Designing a nanobody against a Nocardioides response regulator

The target is a response regulator transcription factor from Nocardioides, possibly just one domain of it.

Target sequence: MTCTRVTSIQSRRPPHPGNLTDREHQVVALIARGCSNHEIAGQLYLSINSVKTYIRSAYRKIGVTRRTQAVIWAIAHDVNENGADQATG

The binder is a 119-residue nanobody, starting from: QVQLVESGGGLVQAGGSLRLSCAASGSTFSDNAMGWYRQAPGKQRELVAAIDELGGTNYADSVKGRFTISRDNAKNTVYLQMNSLKPGDTAVYYCNLQVPRRGGNDNYWGQGTQVTVSS

Co-folded model of the target and the binder:
Amino acid sequence: MTCTRVTSIQSRRPPHPGNLTDREHQVVALIARGCSNHEIAGQLYLSINSVKTYIRSAYRKIGVTRRTQAVIWAIAHDVNENGADQATG
Amino acid sequence: QVQLVESGGGLVQAGGSLRLSCAASGSTFSDNAMGWYRQAPGKQRELVAAIDELGGTNYADSVKGRFTISRDNAKNTVYLQMNSLKPGDTAVYYCNLQVPRRGGNDNYWGQGTQVTVSS
Repeated sequence: MTCTRVTSIQSRRPPHPGNLTDREHQVVALIARGCSNHEIAGQLYLSINSVKTYIRSAYRKIGVTRRTQAVIWAIAHDVNENGADQATG
Repeated sequence: QVQLVESGGGLVQAGGSLRLSCAASGSTFSDNAMGWYRQAPGKQRELVAAIDELGGTNYADSVKGRFTISRDNAKNTVYLQMNSLKPGDTAVYYCNLQVPRRGGNDNYWGQGTQVTVSS
């Protein structure tokens, strides 16, 4: 009797905590690091208004209304410890 | 595979106008930021203008009021309308496409198009 090992799971990538998009996750991670909206816009090459839009969307998804709550949430969900190389990749 | 094709560069007199175009081809356009950078000889590459996936724009201070970036998502093309050109705008202009990823952005660059502004 031959036992066939089936590894058919094609896990593309796990969802971010809070079901954040890649952009929302990037923004929340930078908020948790203490970056201002202008610094986030500069680092991600986004307009300031787009940063605010992503912040609003991210806050809705994670259930917070204030920046300090978002920082606490990000720490609790290990967002700012992504370990990702922040240099060009 | 992403490919970026720039066009519209050339020689123009000071005070004149040019319109640069950059068409992106490949499978990953719907959430990408695009923009224009420039590099003059002996200088660092600098941002000129960017338009993000939400339509938000960002301009270098030196070009505000003179340059306008726009995009046509149906054609996967970004445009740079360059008005009131100055000799200091002379540079190679590079199209950039940013693809957001976990841990950072992937950046794709065009080959560059020369813009020369004569006085």

The target's site combines helical residues (Asp22, Arg23, Gln26, Gln43, Leu44, Ser50, Thr53, Tyr54) with loop residues (Arg13 to His16 and Tyr45 to Ser47). Numbering runs sequentially along each chain, without an antibody scheme. All structures and binding changes here are a model's predictions, not measurements. Each candidate mutates the incumbent, the best nanobody so far, and is compared with it.

1. What do Gln98→Glu and Asp106→Ala do together in CDR3? The candidate underperforms in silico. Gln98 rests against the target's Tyr45, while Asp106 has no steady partner. A charge may be unwelcome beside that ring, but the model cannot place this candidate reliably, and neither mutation is isolated.

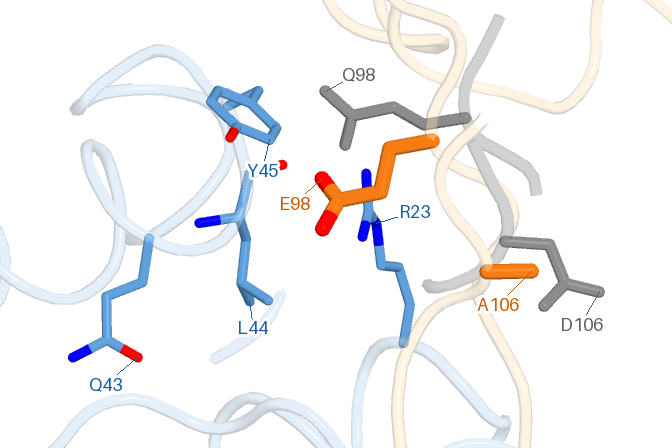
Gln98→Glu and Asp106→Ala near the target's Leu44 and Tyr45, with old side chains gray, new ones orange and target residues blue. Only one of the repeated predictions is pictured each time, with dashes for its possible hydrogen bonds; a bond that most other predictions lack is treated as absent in the text.

2. How about Gly56→Ser in CDR2 with Gln98→Met in CDR3? The predicted effect is negative. Gly56 only grazes the target's Ser47 and Ser50, and methionine could in principle suit the target's Tyr45. Yet no dependable binding geometry emerges, leaving the cause open.

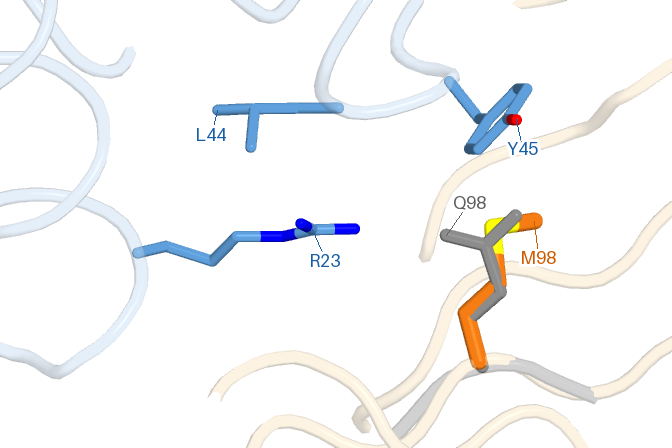
Gln98→Met, overlaid on the earlier pose, beside the target's Arg23, Leu44 and Tyr45.

3. Can the binder accommodate Gly56→Arg in CDR2 and Gly103→Tyr in CDR3? This pair underperforms in silico, with an uncertain placement. Both glycines only skim the target, Gly103 at Asn82. Bulky replacements may crowd the interface or restrict the loops.

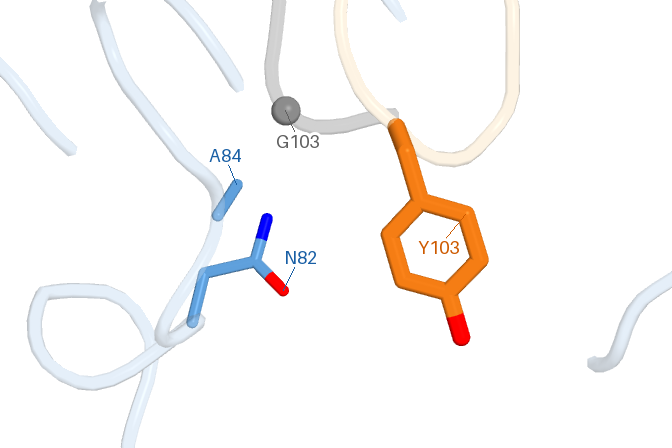
Gly103→Tyr, overlaid on the earlier pose, near the target's Asn82 and Ala84.

4. What follows from Leu54→Tyr in CDR2 and Pro100→Arg in CDR3? The predicted effect is negative. Leu54 sits against the target's Ser50, Thr53 and Tyr54, and Pro100 against its Arg23. The candidate has no trustworthy pose; tyrosine may fit poorly, or the new arginine may repel the target's.

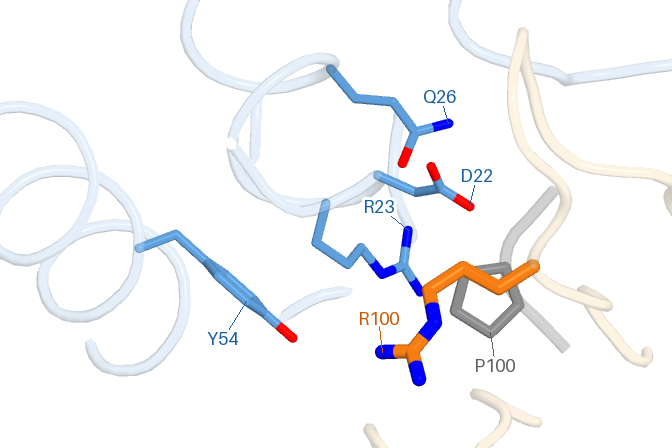
Pro100→Arg with the target's Asp22, Arg23, Gln26 and Tyr54.

5. And Leu54→Ser by itself? It underperforms in silico and cannot be positioned with confidence. Small, polar serine probably fails to replace leucine's hydrophobic packing against the target helix bearing Ser50, Thr53 and Tyr54.

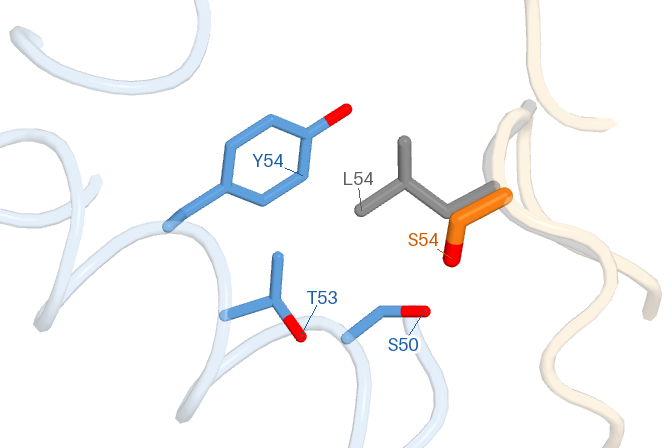
Leu54→Ser, overlaid on the earlier pose, facing the target's Ser50, Thr53 and Tyr54.

6. What does Pro100→Phe do alone in CDR3? It outperforms the incumbent in silico and takes its place. Where proline leans on the target's Arg23, phenylalanine lies against its Asp22. The broad, flat ring plausibly covers more of this helix without adding charge.

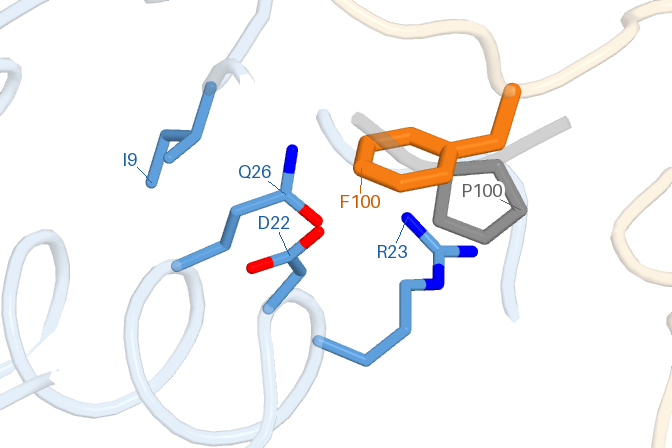
Pro100→Phe with the target's Asp22, Arg23 and Gln26.

7. With Phe100 in place, how do Gln98→Val and Asp106→Asn fare in CDR3? The predicted effect is strongly negative. The model no longer settles on a pose, so valine's fit against the target's Tyr45 cannot be judged. Asp106 has no lasting target contact to lose, and the contacts leave the drop unexplained.

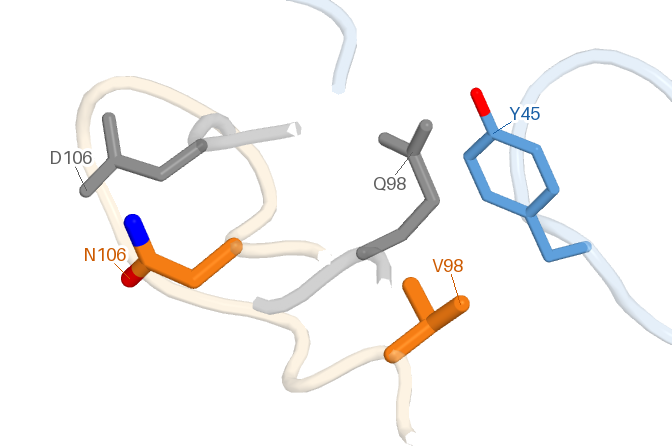
Gln98→Val and Asp106→Asn, shown with the target's Tyr45.

8. What if Gln98→Val is paired with Ala33→Ser in CDR1? The predicted effect is positive, and both mutations join the incumbent. Val98 keeps the packing on the target's Tyr45, while Ser33 hydrogen-bonds to that residue's backbone, where alanine makes only faint contact. Credit cannot be divided, but valine is evidently acceptable here, which casts suspicion on Asp106→Asn in the previous candidate.

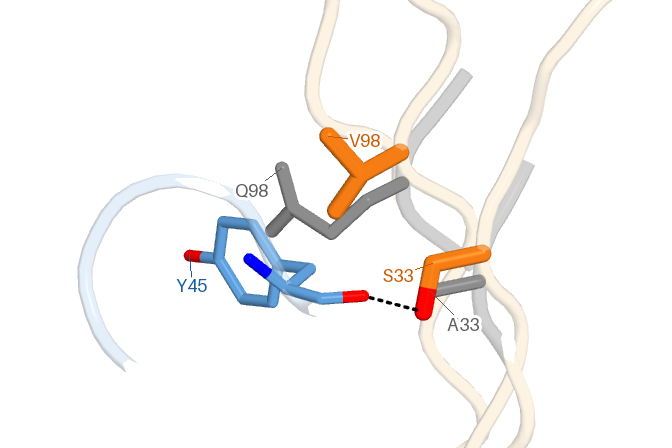
Gln98→Val and Ala33→Ser beside the target's Tyr45.

9. How does Arg102→Lys in CDR3 compare? It underperforms in silico. Despite the like charge of the target's Arg13, Arg102 packs against that residue and His16 and hydrogen-bonds to the Pro14 backbone. Lysine merely brushes the target's Ser11, and the binder shifts. Arginine's flat, hydrogen-bonding tip seems to matter beyond its charge.

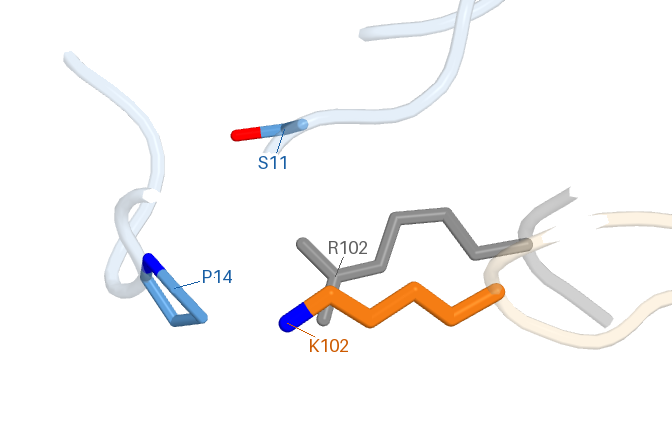
Arg102→Lys near the target's Ser11 and Pro14, with the old binder overlaid on the new pose.

10. What comes of Phe100→Leu with Asn105→Tyr, both in CDR3? The candidate underperforms badly in silico and has no reliable placement. The incumbent's Phe100 now spans the target's Asp22, Arg23 and Gln26, while Asn105 just reaches its Gln26 and Gln43. Losing the ring or adding bulk at 105 could be responsible.

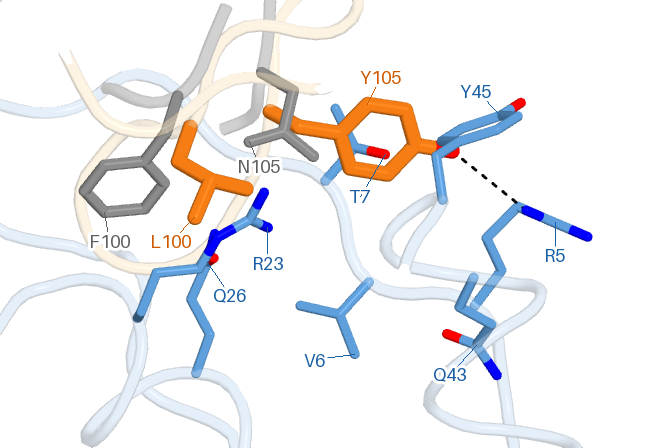
Phe100→Leu and Asn105→Tyr, with target residues including Arg23, Gln26, Gln43 and Tyr45.

11. What does Phe100→Leu do on its own? The predicted effect is again strongly negative, and the pose uncertain, so this mutation suffices for a large loss. Hydrophobicity alone appears insufficient: branched leucine cannot offer the target's helix the same flat face.

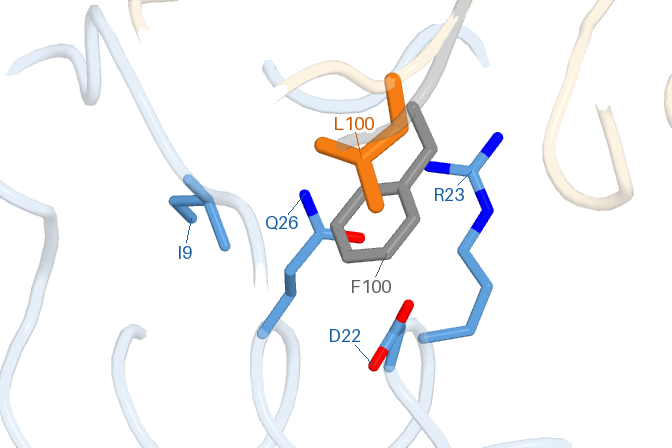
Phe100→Leu with the target's Asp22, Arg23 and Gln26.

12. How does CDR2 respond to Asp52→Arg and Gly56→Lys? The pair falls far below the incumbent in silico, with no credible pose. Asp52 nestles against the target's Leu46 and hydrogen-bonds to Ser50 and to both the backbone and side chain of Ser47. A long, positive arginine is unlikely to reproduce this network, though the lysine may also contribute.

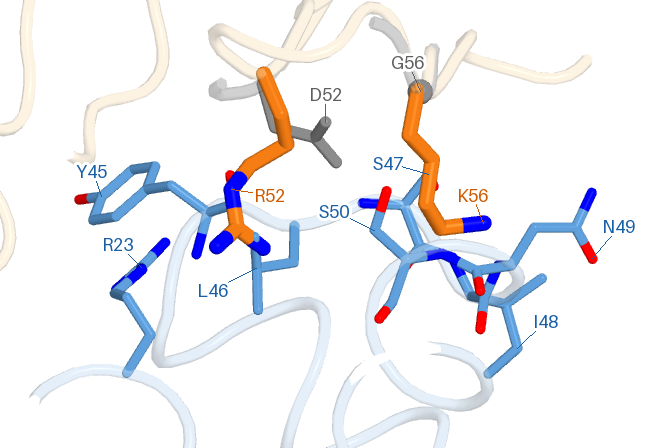
Asp52→Arg and Gly56→Lys, overlaid on the earlier pose, near the target's Leu46, Ser47 and Ser50.

13. What about Gly56→Ser in CDR2 with Phe100→Ala in CDR3? The predicted effect is large and negative. Neither new residue keeps a steady hold on the target, the binder moves, and its Asp52 loses a hydrogen bond to the target's Ser47. Removing the ring is a likely cause, given the leucine result, but serine is not cleared.

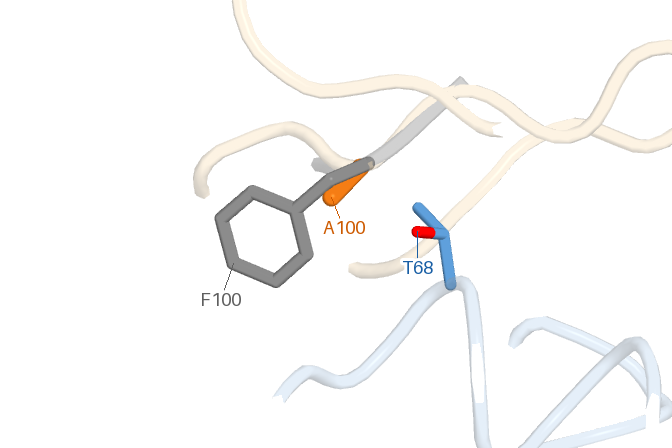
Phe100→Ala near the target's Thr68, with the old binder overlaid on the new pose.

14. Where do Asn105→Ser and Asn107→Thr in CDR3 lead? The candidate outperforms in silico and becomes the incumbent. Asn105 grazes the target's Gln26 and Gln43, and Asn107 its Tyr45; neither replacement makes a lasting contact. These contacts do not explain the gain, although the loop may settle differently, since Phe100 now lies against the target's Arg23, Leu44 and Tyr45.

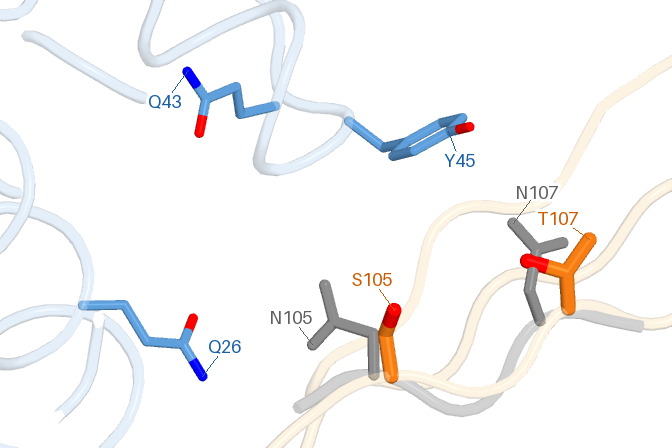
Asn105→Ser and Asn107→Thr near the target's Gln26, Gln43 and Tyr45.

15. What happens with Gly56→Glu in CDR2 and Phe100→Glu in CDR3? The candidate underperforms by a wide margin in silico, without a dependable pose. Glutamate might pair with the target's Arg23, but it gives up the ring's packing on Leu44 and Tyr45. The charge added at 56 could also hurt.

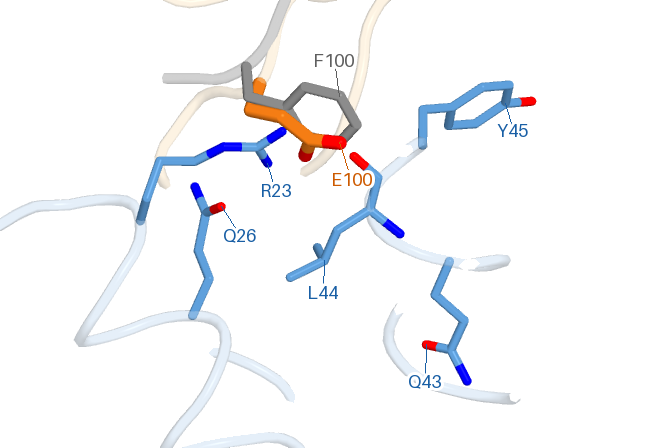
Phe100→Glu, overlaid on the earlier pose, among the target's Arg23, Leu44 and Tyr45.

16. How do Asp31→Ser in CDR1 and Val98→Ser in CDR3 compare with the incumbent? The predicted effect is negative. Ser31 still touches the target's Arg23 and removes a like charge near its Asp22. Ser98 still meets the target's Tyr45, and Ser33 regains a backbone hydrogen bond there that the incumbent lacks. The contacts thus offer no clear explanation, though serine may cover the ring less well than valine.

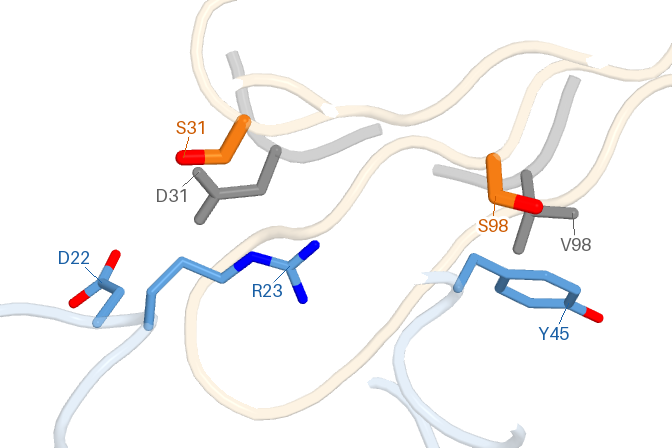
Asp31→Ser and Val98→Ser with the target's Asp22, Arg23 and Tyr45.

17. What is the effect of Leu54→Asn in CDR2? In silico it underperforms severely, and its placement is unreliable. Asparagine is close to leucine in size but polar, suggesting that the target's Ser50, Thr53 and Tyr54 patch prefers a nonpolar partner.

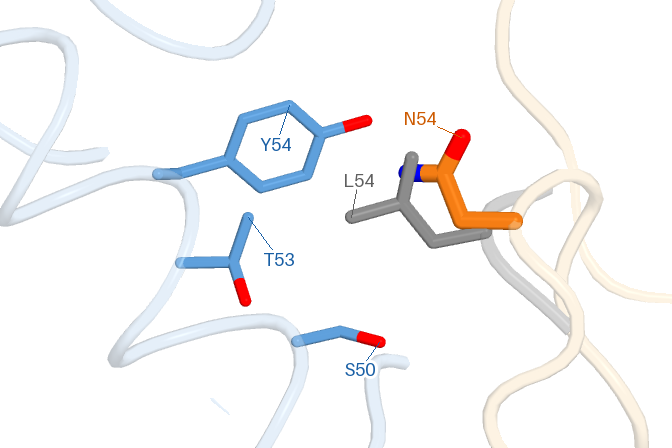
Leu54→Asn, overlaid on the earlier pose, facing the target's Ser50, Thr53 and Tyr54.

The best design is candidate 14, carrying Ala33→Ser, Gln98→Val, Pro100→Phe, Asn105→Ser and Asn107→Thr. It far outperforms the starting nanobody in silico, with a confidently predicted interface.

Final sequence: QVQLVESGGGLVQAGGSLRLSCAASGSTFSDNSMGWYRQAPGKQRELVAAIDELGGTNYADSVKGRFTISRDNAKNTVYLQMNSLKPGDTAVYYCNLVVFRRGGSDTYWGQGTQVTVSS

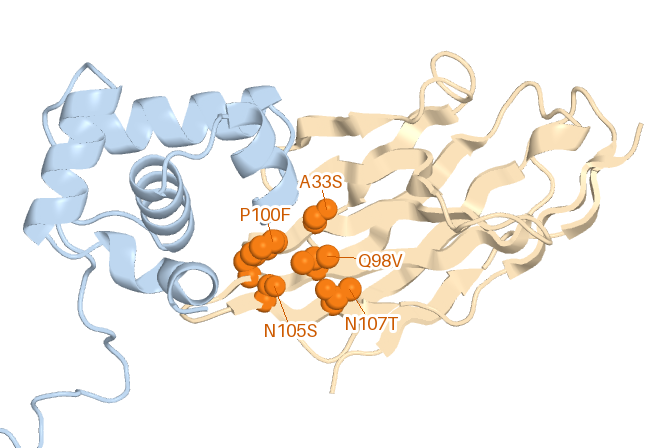
The final complex, with the target pale blue, the binder pale orange and side chains that differ from the start as orange spheres.

For this target, the predictions favor an aromatic ring at binder position 100, against the target's Arg23, Leu44 and Tyr45, and a nonpolar leucine at 54, against its Ser50, Thr53 and Tyr54. They favor arginine at 102, which in the final model hydrogen-bonds to the target's Pro14 backbone and His16 and forms a salt bridge with Asp22. Single mutations support each of these choices.

The modelled interface also rests on the binder's acidic pair: Asp52 hydrogen-bonds to the target's Ser47 and Ser50, and Glu53, never mutated, engages its Arg23 and Tyr54. Compact Ser33 and Val98 pack on the target's Tyr45, and small polar residues suit binder positions 105 and 107, although both pairs are supported only jointly.

The predictions argue against polar residues at binder position 54, leucine at 100 and lysine at 102. With less certainty, because those mutations never come alone, they discourage alanine or a charge at 100, reversing the charge at 52, and replacing Gly56 or Asp106.